Designing a minibinder for a Chloroflexota spore coat protein

The binder covers a largely helical surface of a spore coat protein from a Chloroflexota bacterium, where hydrophobic side chains lie among acidic and polar ones, flanked by loops. All structures and effects here come from computational prediction, and none has been confirmed by experiment.

Target sequence: MTMQTATSSTQAIGSPISNEAYNVIAALQAKLEGLEAYRKYAQSDSNQQLWQQLTNLDTQAVNMLVDQLEQMAQNRQLRMRQPGQTT

Starting binder, 71 residues: FIDYVIRRIFRIMEETGDEDENLILLIAVYNLMQKNPVSEELVEEVLKYFSQYDPEIVRRFMEDFERRRRQ

Each mutant is made from the best design so far, called the reference, and compared with it. Mutations are always in the binder.

1. What happens with I to T at position 2 and K to A at position 35? Result: The mutant is expected to be a stronger binder and becomes the reference. In the binder's first helix, T2 only grazes target L32, which isoleucine packed against. In the second, A35 keeps the contact with target Q29 and adds E33. Binder V5 also gains target L28, so the smaller side chains may let the helices settle differently.

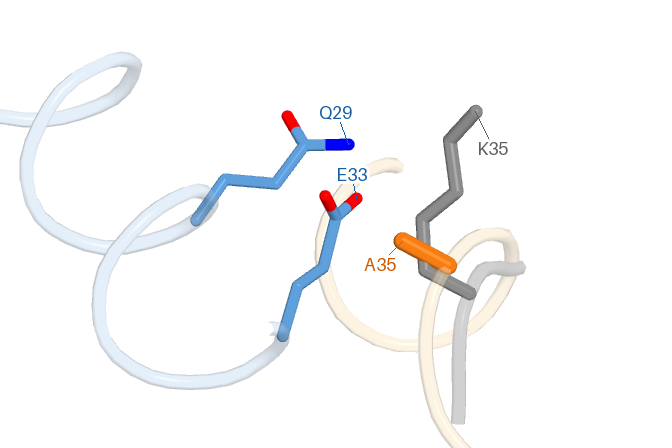
K to A at position 35 beside target Q29 and E33, with the old side chain gray, the new one orange and target residues blue. Each close-up shows one of several predicted models, with close polar atoms joined by dashes; the text goes by what most predictions agree on, which may be fewer bonds.

2. How does the binder take D to V at position 20, E to D at 21, I to G at 27 and R to A at 69? Result: The set is predicted to be very harmful. V20 still touches target R79 but has no charge to complement it. D21 forms salt bridges with target R76 and R79 while losing glutamate's backbone hydrogen bonds. G27 gives up a marginal contact and may loosen the second helix, while A69 keeps its backbone hydrogen bond to target Y22. No single cause stands out.

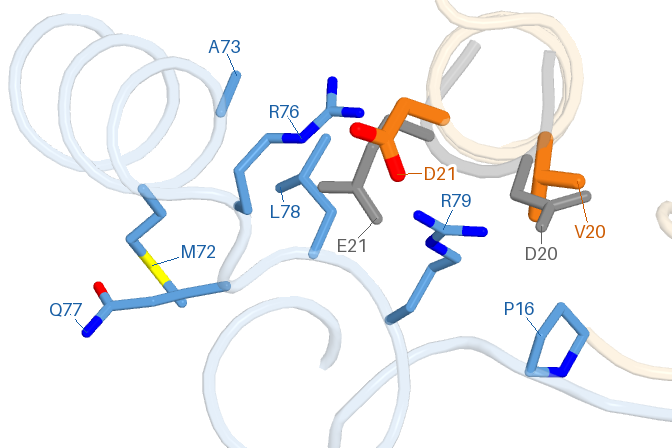
E to D at position 21 and D to V at 20, near target R76, L78 and R79.

3. What about L to I at position 25 with R to Q at 69? Result: This mutant is expected to be a much weaker binder. I25 rests on target L78 as leucine did. In the binder's fourth helix, Q69 packs against target Y22 but loses the backbone hydrogen bond to it. Binder Y4 and V5 also lose their hold on target N63 and L28, suggesting a wider shift.

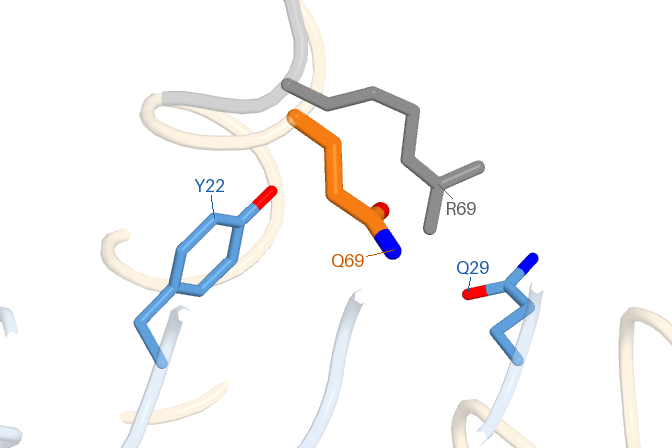
R to Q at position 69, with target Y22 and Q29.

4. What follows from I to V at position 12 and R to P at 60? Result: The pair is predicted to be very harmful. V12 still lies against target E70, and position 60 loses only a faint touch on target I13. Proline may distort the fourth helix, which would fit binder F61 and F65 losing contact with target S15 and Y22.

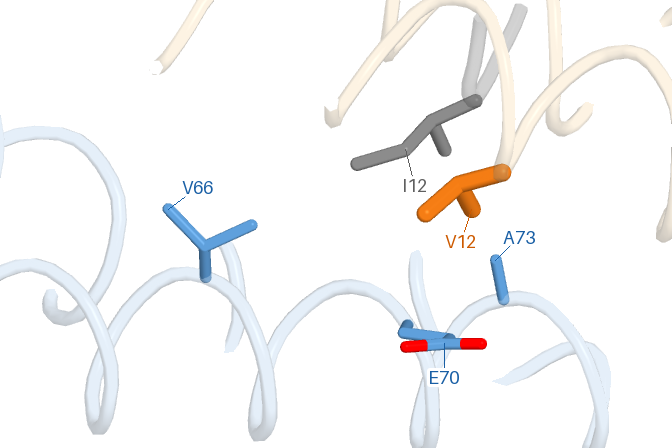
I to V at position 12, near target V66, E70 and A73.

5. How do F to L at position 1 and V to S at 5 fare? Result: Together they are predicted to be harmless, with no gain, so the reference stays. At the binder's tip, L1 packs against target L32, T59 and V62 instead of L35 and T55. The small, polar S5 gives up valine's packing on target L28, L32 and V66. One change may offset the other.

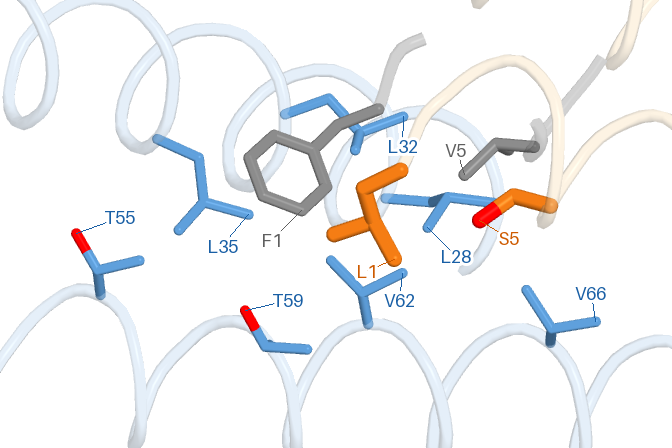
F to L at position 1 and V to S at 5, among target L28, L32, L35, V62 and V66.

6. What is the effect of N to K at position 36 and D to M at 64? Result: The mutant is expected to be a weaker binder. In the loop after the second helix, K36 trades packing on target L32 and E33 for a salt bridge with E36. It also approaches target R39, whose like charge may cancel the benefit. M64 gains packing on target P16, while binder R68 loses its packing on target I17.

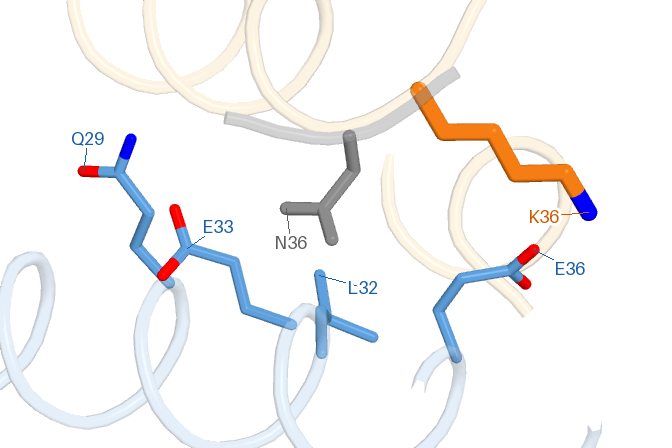
N to K at position 36, near target L32, E33 and E36.

7. What comes of I to Y at position 24 and R to I at 69? Result: A much weaker binder is expected. I24 sat against target I17, L78 and R79, bridging two loops. The larger tyrosine reaches target P16 and hydrogen bonds to the S15 backbone, but leaves L78. I69 packs on target Y22 without the backbone hydrogen bond. Either loss could matter.

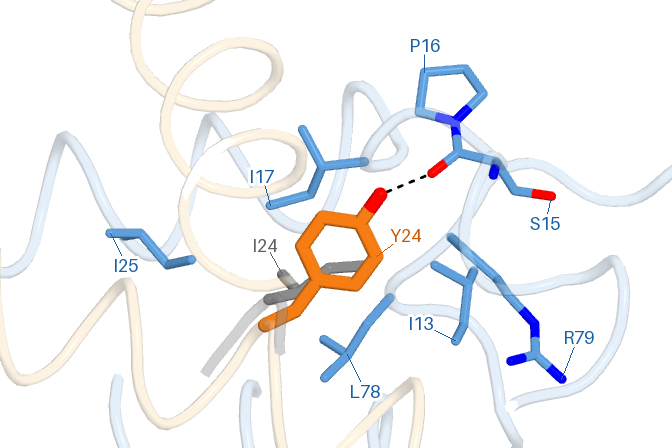
I to Y at position 24, among target S15, P16, I17, L78 and R79.

8. What happens with I to L at position 12, E to Q at 21, I to H at 57 and R to K at 69? Result: The combination is predicted to be very harmful. Neutral Q21 loses the salt bridge with target R79 and some backbone hydrogen bonding, a plausible cost beside an arginine-bearing loop. L12 adds target L69, and position 57 has no steady target contact before or after. K69 keeps the backbone hydrogen bond to target Y22.

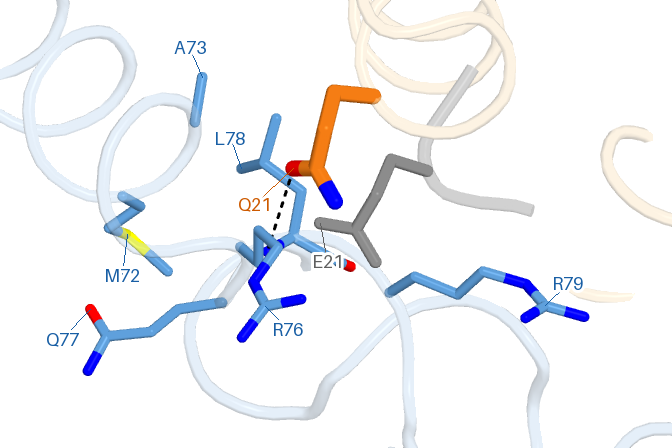
E to Q at position 21, beside target R76, L78 and R79.

9. What about F to A at position 1, D to E at 20, L to F at 25 and N to L at 36? Result: This mutant is expected to be a stronger binder and takes over as the reference. F25 extends leucine's contact with target L78 to L69 and A73, a hydrophobic patch suited to an aromatic ring. The longer E20 forms a salt bridge with target R79, and L36 adds target E36 to L32 and E33. These gains may outweigh the packing A1 gives up, though none is tested alone.

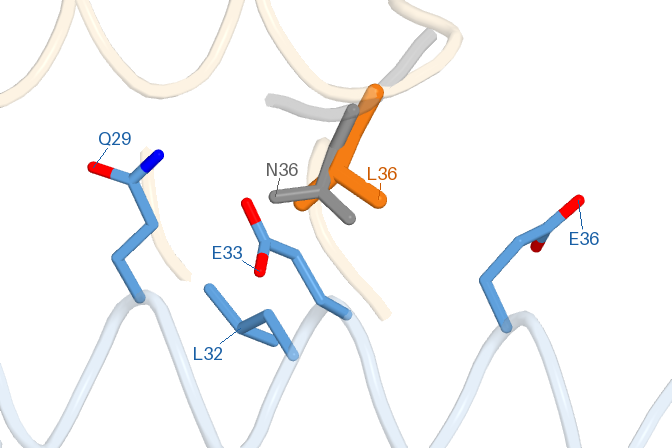
N to L at position 36, with target L32, E33 and E36.

10. How does the binder take D to A at position 18 and A to V at 28? Result: The pair is predicted to be harmful. Removing the acid from the loop between the first two helices ends its salt bridge with target R79. V28 meets target I25 just as alanine did, so its bulk brings no new partner. Binder E21 also stops packing on target A73 and R76.

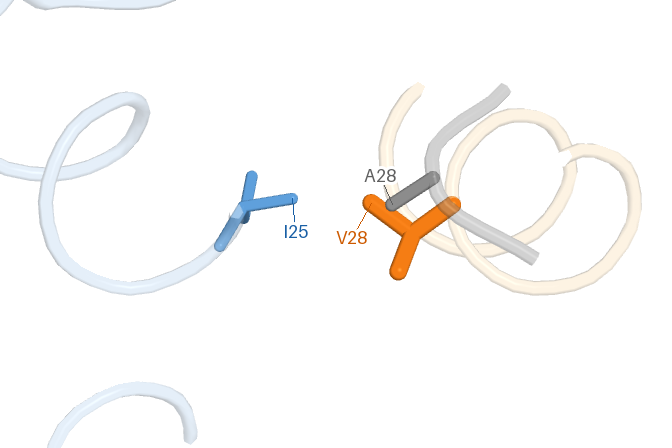
A to V at position 28, against target I25.

11. What follows from V to A at position 5, E to D at 21, N to G at 31 and F to W at 65? Result: The mutant is expected to be a weaker binder. A5 keeps target L32 but loses L28 and V66. D21 exchanges packing on target A73 and R76 for a salt bridge with R79. W65 covers target I17, Y22 and I25 as phenylalanine did. G31 remains marginal to the interface, though glycine may destabilize its helix.

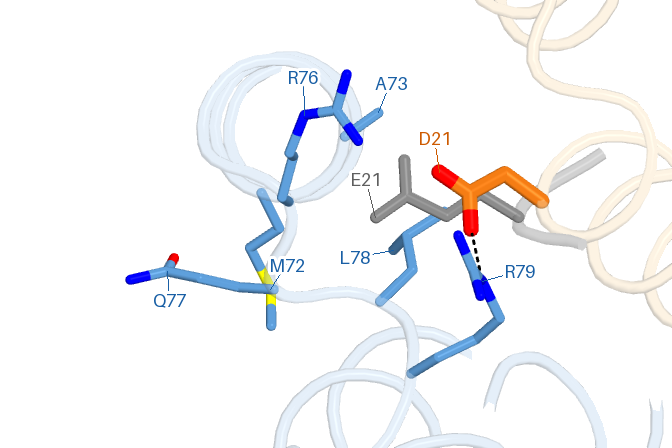
E to D at position 21, near target A73, R76, L78 and R79.

12. How do E to Q at position 15, D to I at 18, R to F at 68 and R to M at 69 fare? Result: They are predicted to be very harmful together. Q15 removes a like-charge pairing with target E70, but I18 loses the salt bridge with target R79. F68 packs on target I17 and Y22 yet cannot reproduce arginine's hydrogen bonds to the loop from S15 to N19. M69 keeps the backbone bond to target Y22. The lost polar contacts are a likely cost.

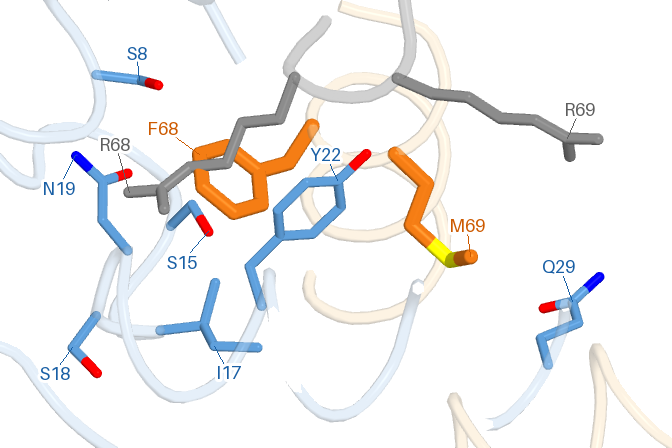
R to F at position 68 and R to M at 69, near target I17, N19 and Y22.

13. What is the effect of Y to H at position 4 and A to E at 28? Result: A weaker binder is expected. H4 loses only a light touch on target N63. E28 puts a charge against hydrophobic target I25, probably a poorer match than alanine. Binder V5 also slips off target L28 and V66.

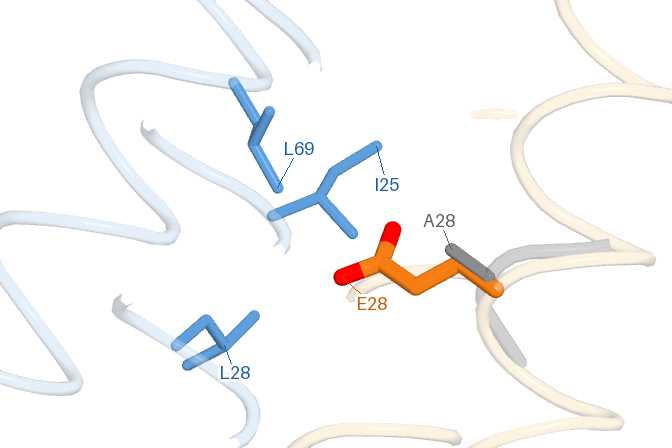
A to E at position 28, near target I25, L28 and L69.

14. What comes of A to W at position 1 and T to W at 2? Result: The pair is predicted to be very harmful. The small residues only brushed the target around L32. With both tryptophans the binder cannot be placed reliably, so there are no new contacts to explain the result.

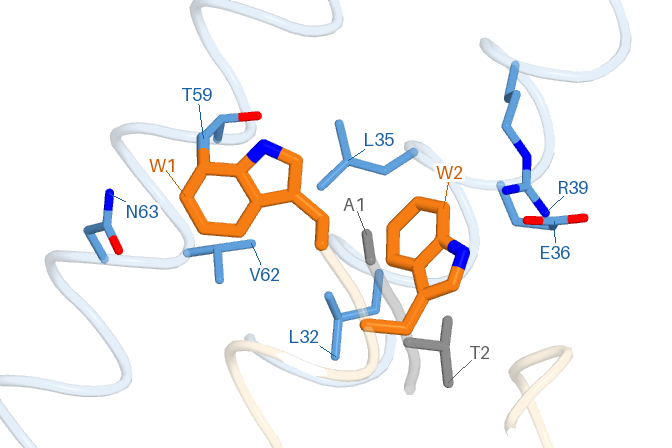
A to W at position 1 and T to W at 2, near target L32, L35 and V62.

15. What happens with T to K at position 16, D to Y at 18, N to Q at 31 and R to V at 68? Result: This mutant is expected to be a much weaker binder. K16 leaves target A73 and gains a salt bridge with E70, while Q31 changes little. Y18 loses its salt bridge with target R79, as does binder E20. V68 retains only packing on target Y22, without arginine's hydrogen bonds. Polar contacts to both target loops suffer, which may explain the drop.

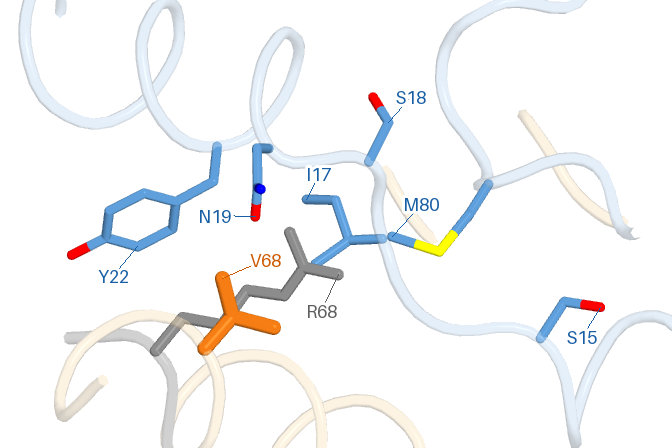
R to V at position 68, near target S15, I17, N19 and Y22.

16. What about A to S at position 1 with E to D at 21? Result: The pair is predicted to be helpful, and the mutant becomes the reference. S1 has no steady target contact. D21 gives up packing on target A73 and R76 for salt bridges with R76 and R79, and binder D18 gains one with R76. Better charge pairing is a plausible reason. Aspartate here also appears in mutants 2 and 11, so their losses may come from the accompanying mutations.

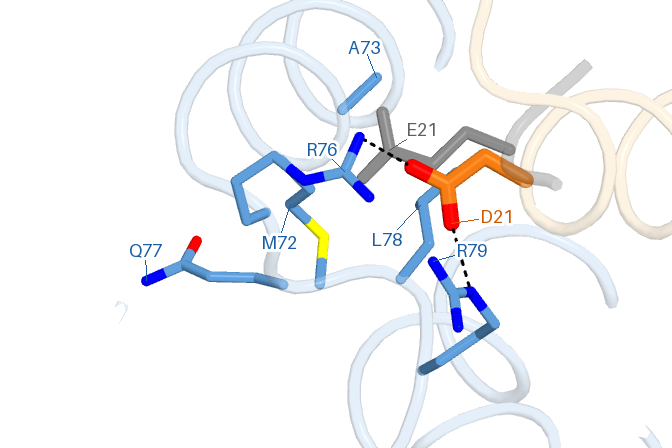
E to D at position 21, beside target R76, L78 and R79.

17. How do E to P at position 19 and Y to E at 30 fare? Result: They are predicted to be harmless, and the reference is unchanged. Neither position has steady target contact before or after. Position 19 begins the second helix, where proline is generally easier to accommodate than in the middle.

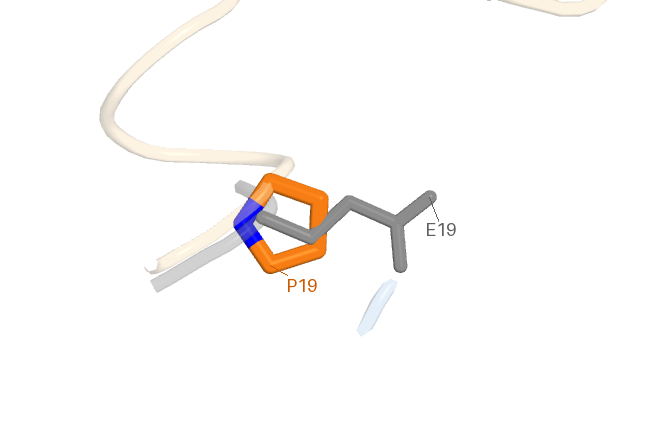
E to P at position 19, with no target residue close enough to draw.

18. What follows from R to Q at position 68 and R to M at 69? Result: The mutant is expected to be a weaker binder. Q68 still packs on target I17 but loses Y22 and the hydrogen bonds to N19 and the I17 backbone, perhaps because glutamine is shorter. M69 packs on target Y22 without the backbone hydrogen bond.

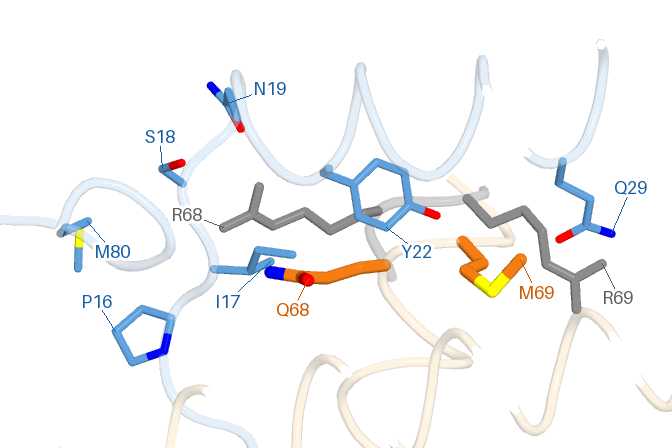
R to Q at position 68 and R to M at 69, near target I17, N19 and Y22.

The best design is mutant 16, which also carries changes from mutants 1 and 9. It is expected to be a much stronger binder than the starting design, and its interface is predicted with confidence.

Final binder: STDYVIRRIFRIMEETGDEEDNLIFLIAVYNLMQALPVSEELVEEVLKYFSQYDPEIVRRFMEDFERRRRQ

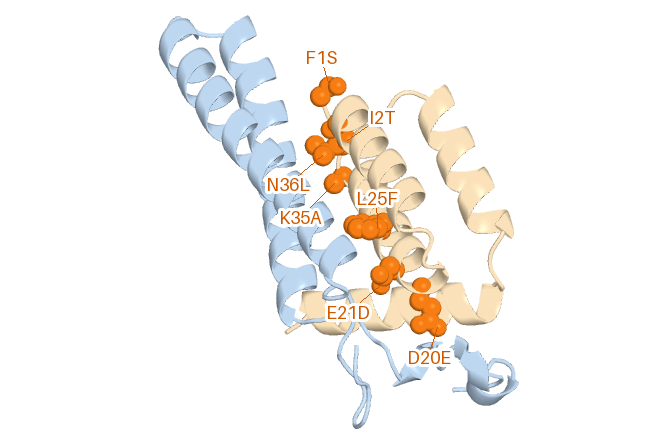
The final complex, with the target pale blue, the binder pale orange and side chains that differ from the start as orange spheres.

What does this target want from a binder? The predictions favor acidic side chains at binder positions 18, 20 and 21, facing target R76 and R79. Beside them they favor hydrophobic packing: binder I24 against target I17 and L78, and binder F25 against target L69, A73 and L78. A small A28 suits target I25, small residues suit binder positions 1, 2 and 35, and leucine fits at 36. Binder R8, paired with target D67 and E70, and binder F65, on target I17, Y22 and I25, remain from the start.

The predictions also favor keeping binder R68, which hydrogen bonds to the target loop around I17 and N19, and binder R69. Every mutant replacing either arginine does worse, although neither is changed alone and the contacts at 69 do not explain the pattern. Other changes to avoid, all judged in combination, are removing the acids, enlarging position 24 or 28, placing proline within the fourth helix and putting tryptophans at positions 1 and 2.